Q: What is the starting design, and how does it sit on its target?

A: The target is an HxlR-family DNA-binding transcriptional regulator from Chitinophaga arvensicola, and the binder is a 90-residue minibinder. Every structure and effect described here is predicted, and none comes from a binding measurement.

Q: The target sequence is: MITESLPDNEACAGSLKNMLDALSVINGKWKLALILCLVQSSKRFNEIQQEIPGISSRILAKELKDLELNDFIKRHVYPTTPVSIVYEATAYSRTLKNVIGELSTWGGQHREKIKASMRKQS

The starting binder is: GLSREEKEAFVFNIESGFVLALLLQADADDPDSPDGPGDPDFRALLGFSQRMYARGMRVAARTNDPDVARFMRENRDAIERYEEIVRRLS

Predicted complex (target, then binder):
């Protein structure tokens, strides 16, 4: 039984690339906020502005285009009268939900570990 | 009680609000950052953080679901920290 492969440079390189992609989203605070907003529900442009009052139309359009190009969201065009455009978080973006959860879990464990080691310093 | 989907949304709202607040606190604590509490973009993002968090807290206030109650107990310190961060940044 082989549970783990030691010589797996490709898997390791892929993990680092995934981490860099995640950090690029987090470093762009608007990108993170928009992904979180759309993970809640699919929304039209003005509905996103209602959720994040203060974001300009120019910034929102630019950030949505960047997110679409990187497969974090999809833009849907529905054949209504007039045509309606709806933005949706992709399955790829929904994996960020799990990352947030894991970071929250790890951070709590780290804090409890630090609190325990500091308890002797009253 | 709450459905699995409702519980997942509850956790997502609380955690997402928290992550955004932590990022904003890091900017506010950096004396070299141009993105401090007076920045309109900072204010908008803090508002969104609070909006998500409030959605989760309203769910917690309206249910006696044991999974939600356990989440609130296990994360009491984090919840207190979030509220302190928002108070300082407001």
């Amino acid at each position: 039984m082989i549970t783990e492969s030691l010589p797996d440079n490709e898997a390791c390189a892929g993990s680092l690339k995934n981490m860099l992609d995640a950090l690029s989203v987090i470093n762009g605070k608007w990108k993170l906020a928009l992904i979180l907003c759309l993970v809640q529900s699919s929304k039209r442009f003005n509905e996103i502005q209602q959720e994040i009052p203060g974001i300009s139309s120019r910034i929102l359009a630019k950030e949505l285009k960047d997110l679409e190009l990187n497969d974090f969201i999809k833009r849907h065009v529905y054949p209504t009268t007039p045509v309606s455009i709806v933005y949706e978080a992709t399955a790829y973006s929904r994996t960020l939900k799990n990352v947030i959860g894991e970071l929250s879990t790890w951070g709590g464990q780290h804090r409890e570990k630090i609190k325990a080691s500091m308890r002797k310093q009253s | 009680g709450l459905s699995r989907e409702e519980k997942e949304a509850f956790v997502f709202n609380i955690e997402s609000g928290f992550v955004l607040a932590l990022l904003l606190q890091a900017d506010a604590d950096d004396p070299d950052s141009p993105d401090g509490p007076g920045d309109p973009d900072f204010r908008a993002l803090l508002g969104f953080s609070q909006r998500m968090y409030a959605r989760g807290m309203r769910v917690a206030a309206r249910t006696n679901d044991p999974d939600v109650a356990r989440f609130m107990r296990e994360n009491r310190d984090a919840i207190e920290r979030y509220e302190e961060i928002v108070r300082r940044l407001s």

Which residues meet?

A: Binder helix 1 lays F12, S16 and L20 around target L36. On helix 2, A44 and L45 rest against target W30, while F48 sits among target A33, C37, E51 and I52. This design is our first template, meaning the best so far, against which each mutant is judged.

Q: What does F48Y do?

A: Predicted affinity is lower. The template's phenylalanine occupies a largely nonpolar site, which may have no place for an added hydroxyl. That is an inference, because the mutant cannot be placed reliably on the target.

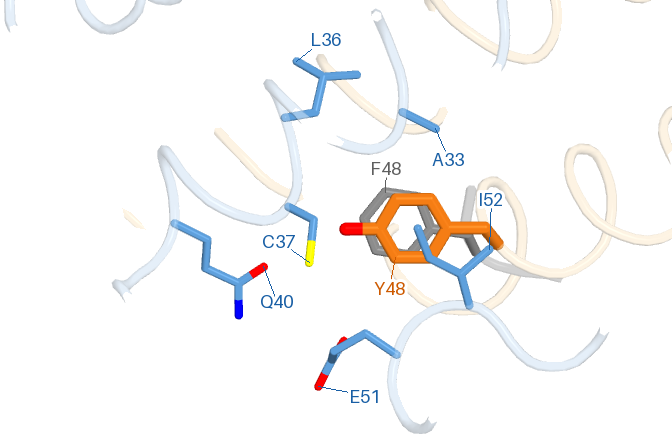
F48Y near target A33, C37, E51 and I52, with the old side chain gray, the new orange and target residues blue. Each close-up shows one of several predicted models, with close polar atoms joined by dashes; the text follows the consensus of the predictions, so the two can differ.

Q: And L20F, on helix 1?

A: It ranks lower. Leucine fits against target L32 and L36, whereas the mutant's position is uncertain. A rigid ring, though also hydrophobic, may be the wrong shape.

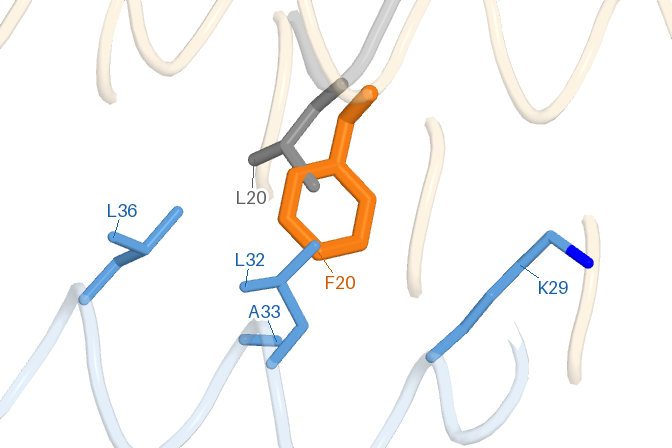
L20F beside target K29, L32, A33 and L36.

Q: What if L20F comes with L23Y?

A: The pair is disfavored by the calculation. Aromatic rings replace leucines that touch target L32, L36 and I26, and no dependable arrangement emerges. The tyrosine's own effect cannot be separated out.

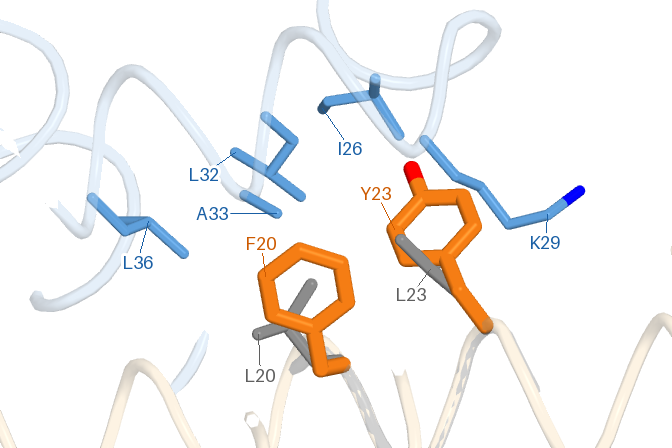
L20F and L23Y overlaid on the template's pose, near target I26, L32 and L36.

Q: How about F12Q with R81Y?

A: This mutant is predicted to bind worse, with unclear geometry. F12 covers target L36, V39 and K97, while R81 on helix 3 has no stable partner. Losing the ring's nonpolar surface is a plausible cause, though neither mutation is tested alone.

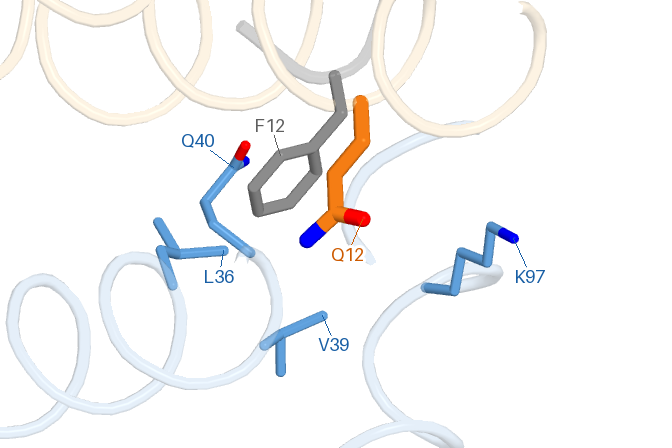
F12Q beside target L36, V39, Q40 and K97.

Q: What happens with L20A?

A: It is predicted to impair binding. The new contacts are uncertain, but alanine is probably too short to fill leucine's space against target L32 and L36. Together with L20F, this suggests that size and shape both matter.

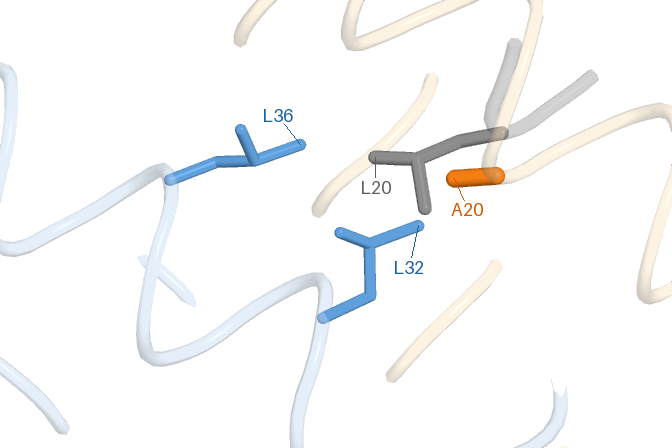
L20A facing target L32 and L36.

Q: And S16Y together with F48Y?

A: The mutant ranks lower and has no trustworthy placement. A bulky ring replaces the small serine against target L36 and could crowd it, but F48Y is already disfavored alone.

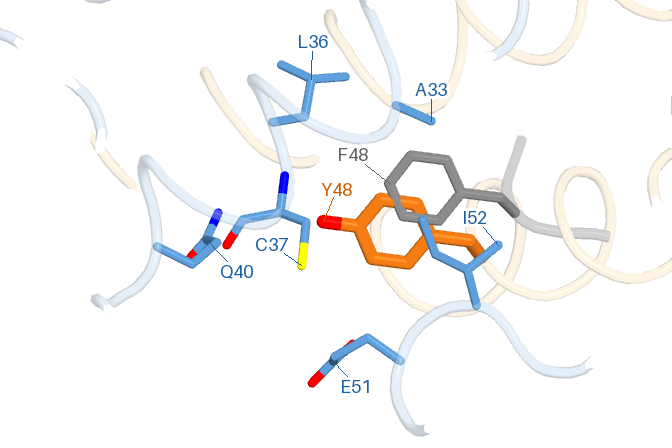
F48Y among target A33, C37, E51 and I52.

Q: What about R51S and R55H, on helix 2?

A: Predicted affinity is lower. Binder R55 hydrogen-bonds to target Q40 and forms a salt bridge with target E51, while binder R51 only grazes target Q50 and E51. The mutant's geometry is unresolved, but shorter, mostly neutral side chains would probably give up that reach and charge pairing.

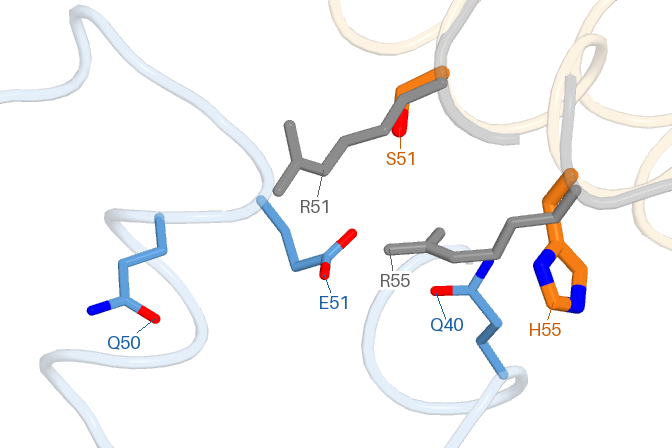
R51S and R55H near target Q40, Q50 and E51.

Q: How does E15S with R81W fare?

A: It ranks about level, so the template stays. Glutamate's packing against target I100 gives way to serine's faint contact with I100 and S104, while tryptophan gains a contact with target R111. A loss and a gain may cancel, or both may matter little.

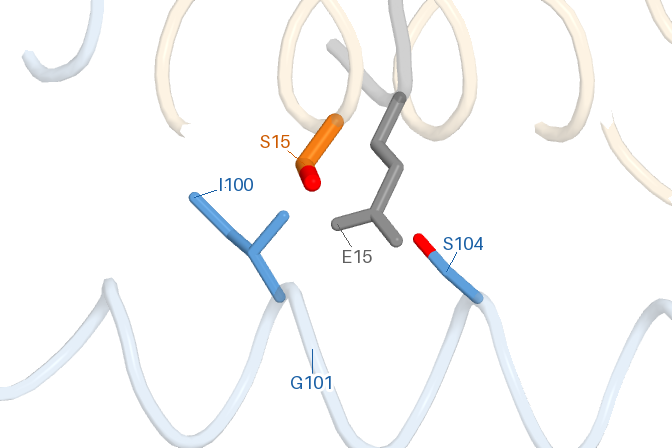
E15S beside target I100, G101 and S104.

Q: And L23Q with F48H?

A: The calculation disfavors it and finds no convincing way to seat it. Both mutations make hydrophobic contacts more polar, one at target I26 and the other around target A33, C37 and I52. Burying polar groups without partners is generally costly.

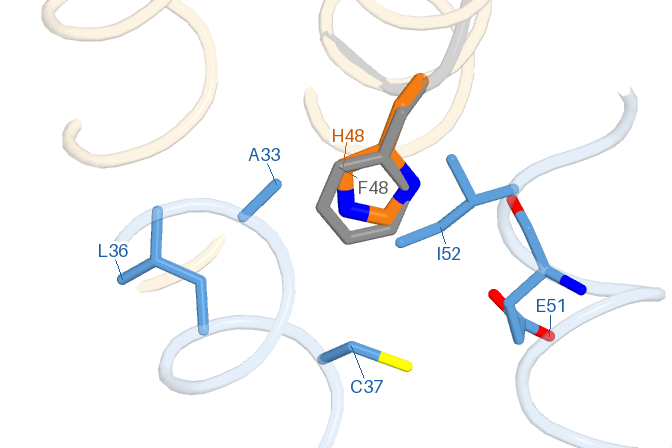
F48H overlaid on the template's pose, near target A33, C37 and I52.

Q: What does L45D do?

A: It is predicted to bind worse. Leucine lies against target K29 and W30. Aspartate might in principle pair with the lysine, but no reliable structure shows this, and a short charged group probably covers the tryptophan poorly.

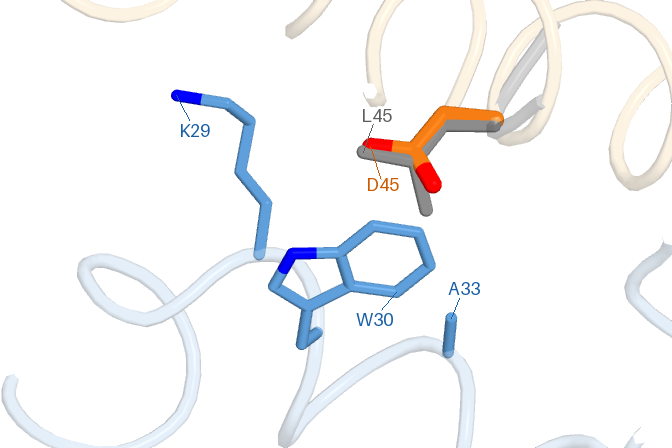
L45D overlaid on the template's pose, beside target K29, W30 and A33.

Q: How about E15T and A44P?

A: Together they rank lower, leaving the binder's position in doubt. E15 touches target I100, and A44 touches target W30 and G54. Proline can distort a helix and threonine is a weaker helix former than glutamate, so either could contribute.

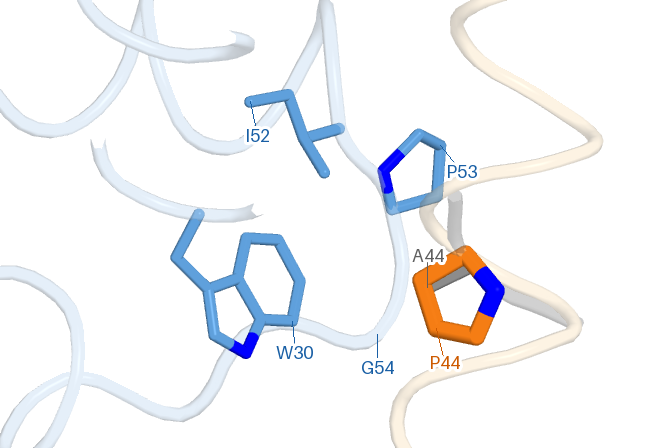
A44P near target W30, I52, P53 and G54.

Q: And F12Q with D27E?

A: Predicted affinity is lower, and the new contacts cannot be read with confidence. The ring over target L36 and V39 is again removed. D27E keeps the charge that pairs with target K29, making F12Q the likelier cause.

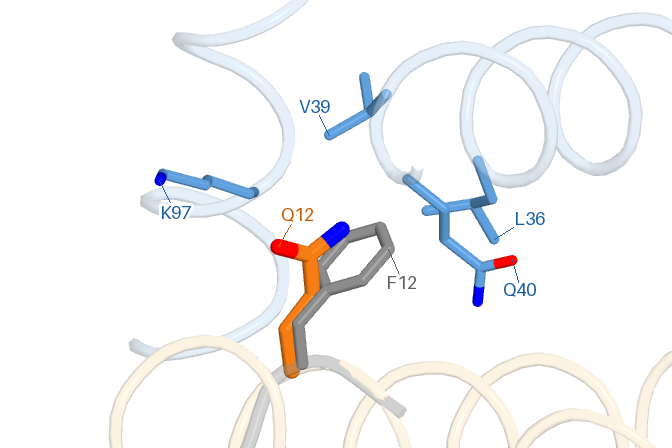
F12Q facing target L36, V39, Q40 and K97.

Q: What happens with A44T?

A: It is predicted to improve binding and becomes the template. Threonine keeps alanine's contacts with target W30 and G54 and also reaches target I52, apparently filling spare room beside that loop. Binder D41 also gains packing and a salt bridge with target K29.

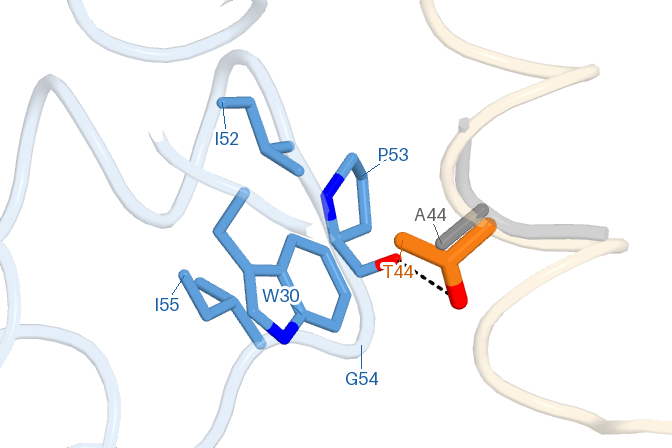
A44T beside target W30, I52, G54 and I55.

Q: What about E15Q with L20Q?

A: This ranks lower than the new template. Q15 still meets target I100, but Q20 merely brushes target A33, where leucine engages L32, A33 and L36. The lost hydrophobic packing is the likelier explanation.

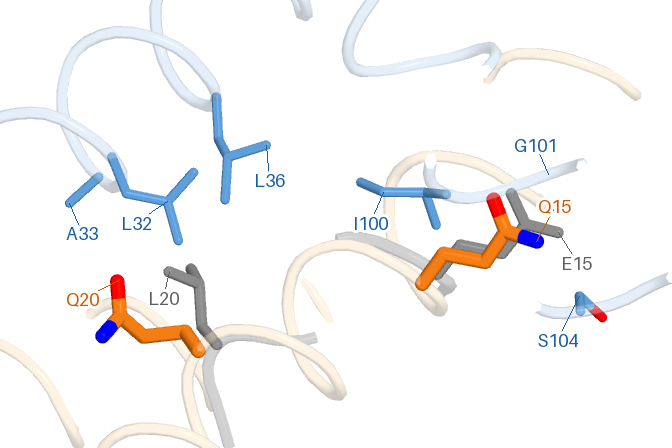
E15Q and L20Q near target L32, A33, L36 and I100.

Q: And S16Y with D35E?

A: Predicted affinity is far lower, and no credible complex forms. In the template, S16 sits against target L36 and the binder's loop residue D35 pairs with target K29. Both mutants containing S16Y are disfavored, which suggests crowding, though each carries another mutation.

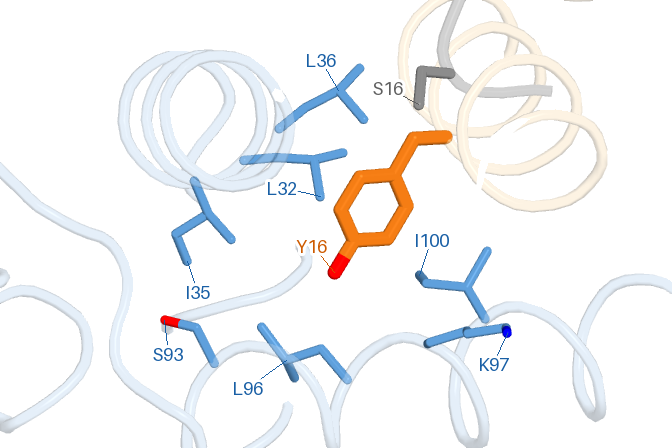
S16Y among target L32, L36, K97 and I100.

Q: How does E15K with D41E fare?

A: It is predicted to bind worse. Position 15 shifts from target I100 to S104. E41 keeps target W30 and reaches I59, but binder positions 41 and 35 both lose their salt bridges to target K29, and T44 loses target I52. New contacts with K29 from binder L23, L24 and D27 apparently do not compensate.

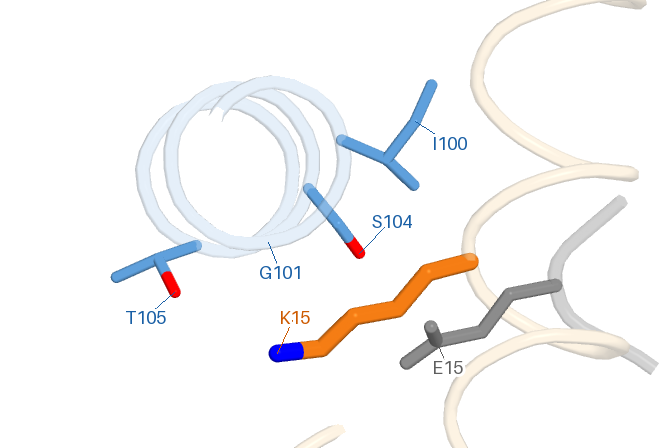
E15K near target I100, G101, S104 and T105.

Q: What about Q25E and A78M?

A: The calculation favors the pair, and both join A44T in the template. Neither original residue holds a steady contact, nor does E25. M78 on helix 3 just reaches target S104, and binder F18 now settles against that serine too. Methionine may help seat helix 1, but these sparse contacts do not establish the cause.

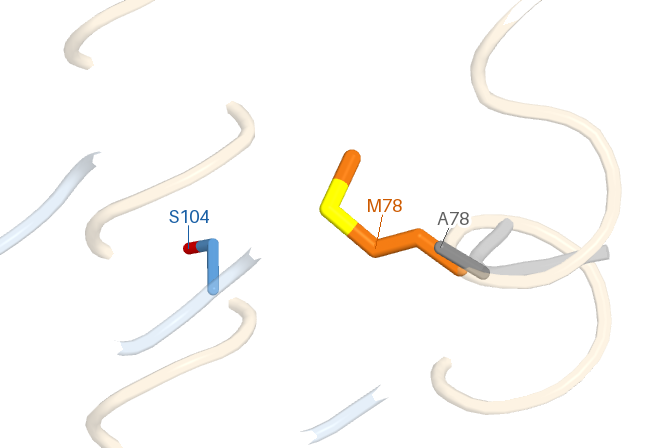
A78M near target S104, with the old binder overlaid on the new pose.

Q: What does F48I do?

A: It ranks far lower. Of phenylalanine's contacts with target A33, C37, E51 and I52, isoleucine retains only I52, and binder T44 loses target G54. Since tyrosine is also disfavored, the site seems to suit a broad, flat, wholly nonpolar ring.

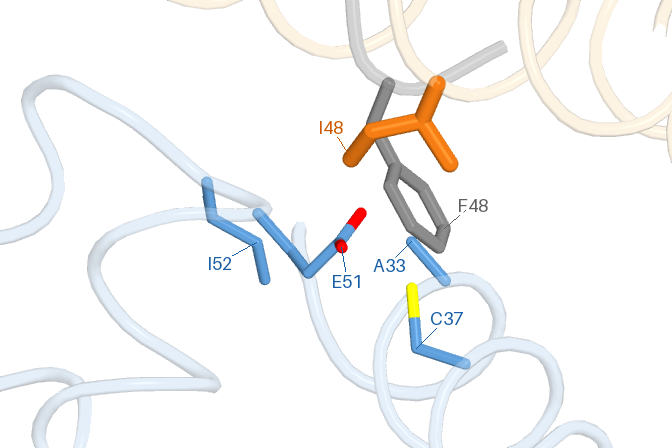
F48I among target A33, C37, E51 and I52.

Q: And E15Q with R81Q?

A: Predicted affinity is higher, and both mutations are kept. Position 15 touches target S104 before and after. R81 places a positive charge near target R111, whereas Q81 hydrogen-bonds to R111 and the backbone of target G108, and lies against G108 and E112. Binder F18 also gains target G108, and L22 gains target G107 and R111. Trading repulsion for hydrogen bonds probably helps, although R81Q is not tested alone.

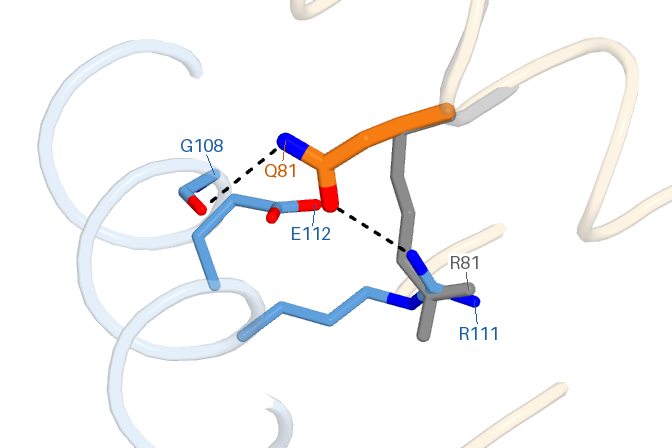
R81Q beside target G108, R111 and E112.

Q: Which design is best overall?

A: The one carrying E15Q, Q25E, A44T, A78M and R81Q. It ranks far higher than the start, with a confidently predicted interface.

Its sequence is: GLSREEKEAFVFNIQSGFVLALLLEADADDPDSPDGPGDPDFRTLLGFSQRMYARGMRVAARTNDPDVARFMRENRDMIEQYEEIVRRLS

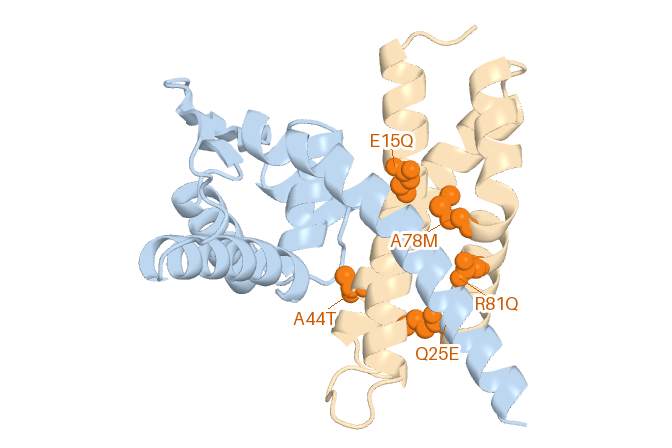
The final complex, with the target pale blue, the binder pale orange and side chains that differ from the start as orange spheres.

Q: What does this target want from a binder?

A: The predictions favor a closely fitted hydrophobic center: phenylalanine at binder position 48, leucines at 20 and 45, and probably phenylalanine at 12 and a small residue at 16. Threonine suits position 44, between target W30 and I52.

Around that center they favor complementary polar groups, though this evidence comes from paired mutations and modelled contacts. Binder D35 and D41 pair with target K29, and binder R55 with target Q40 and E51. Target R111 is met by neutral Q81 and acidic E25 and E84.

They disfavor resizing L20, replacing the F48 ring and putting polar or charged groups in the hydrophobic center. More tentatively, they argue against bulk at position 16, proline at 44 and a positive charge at 81.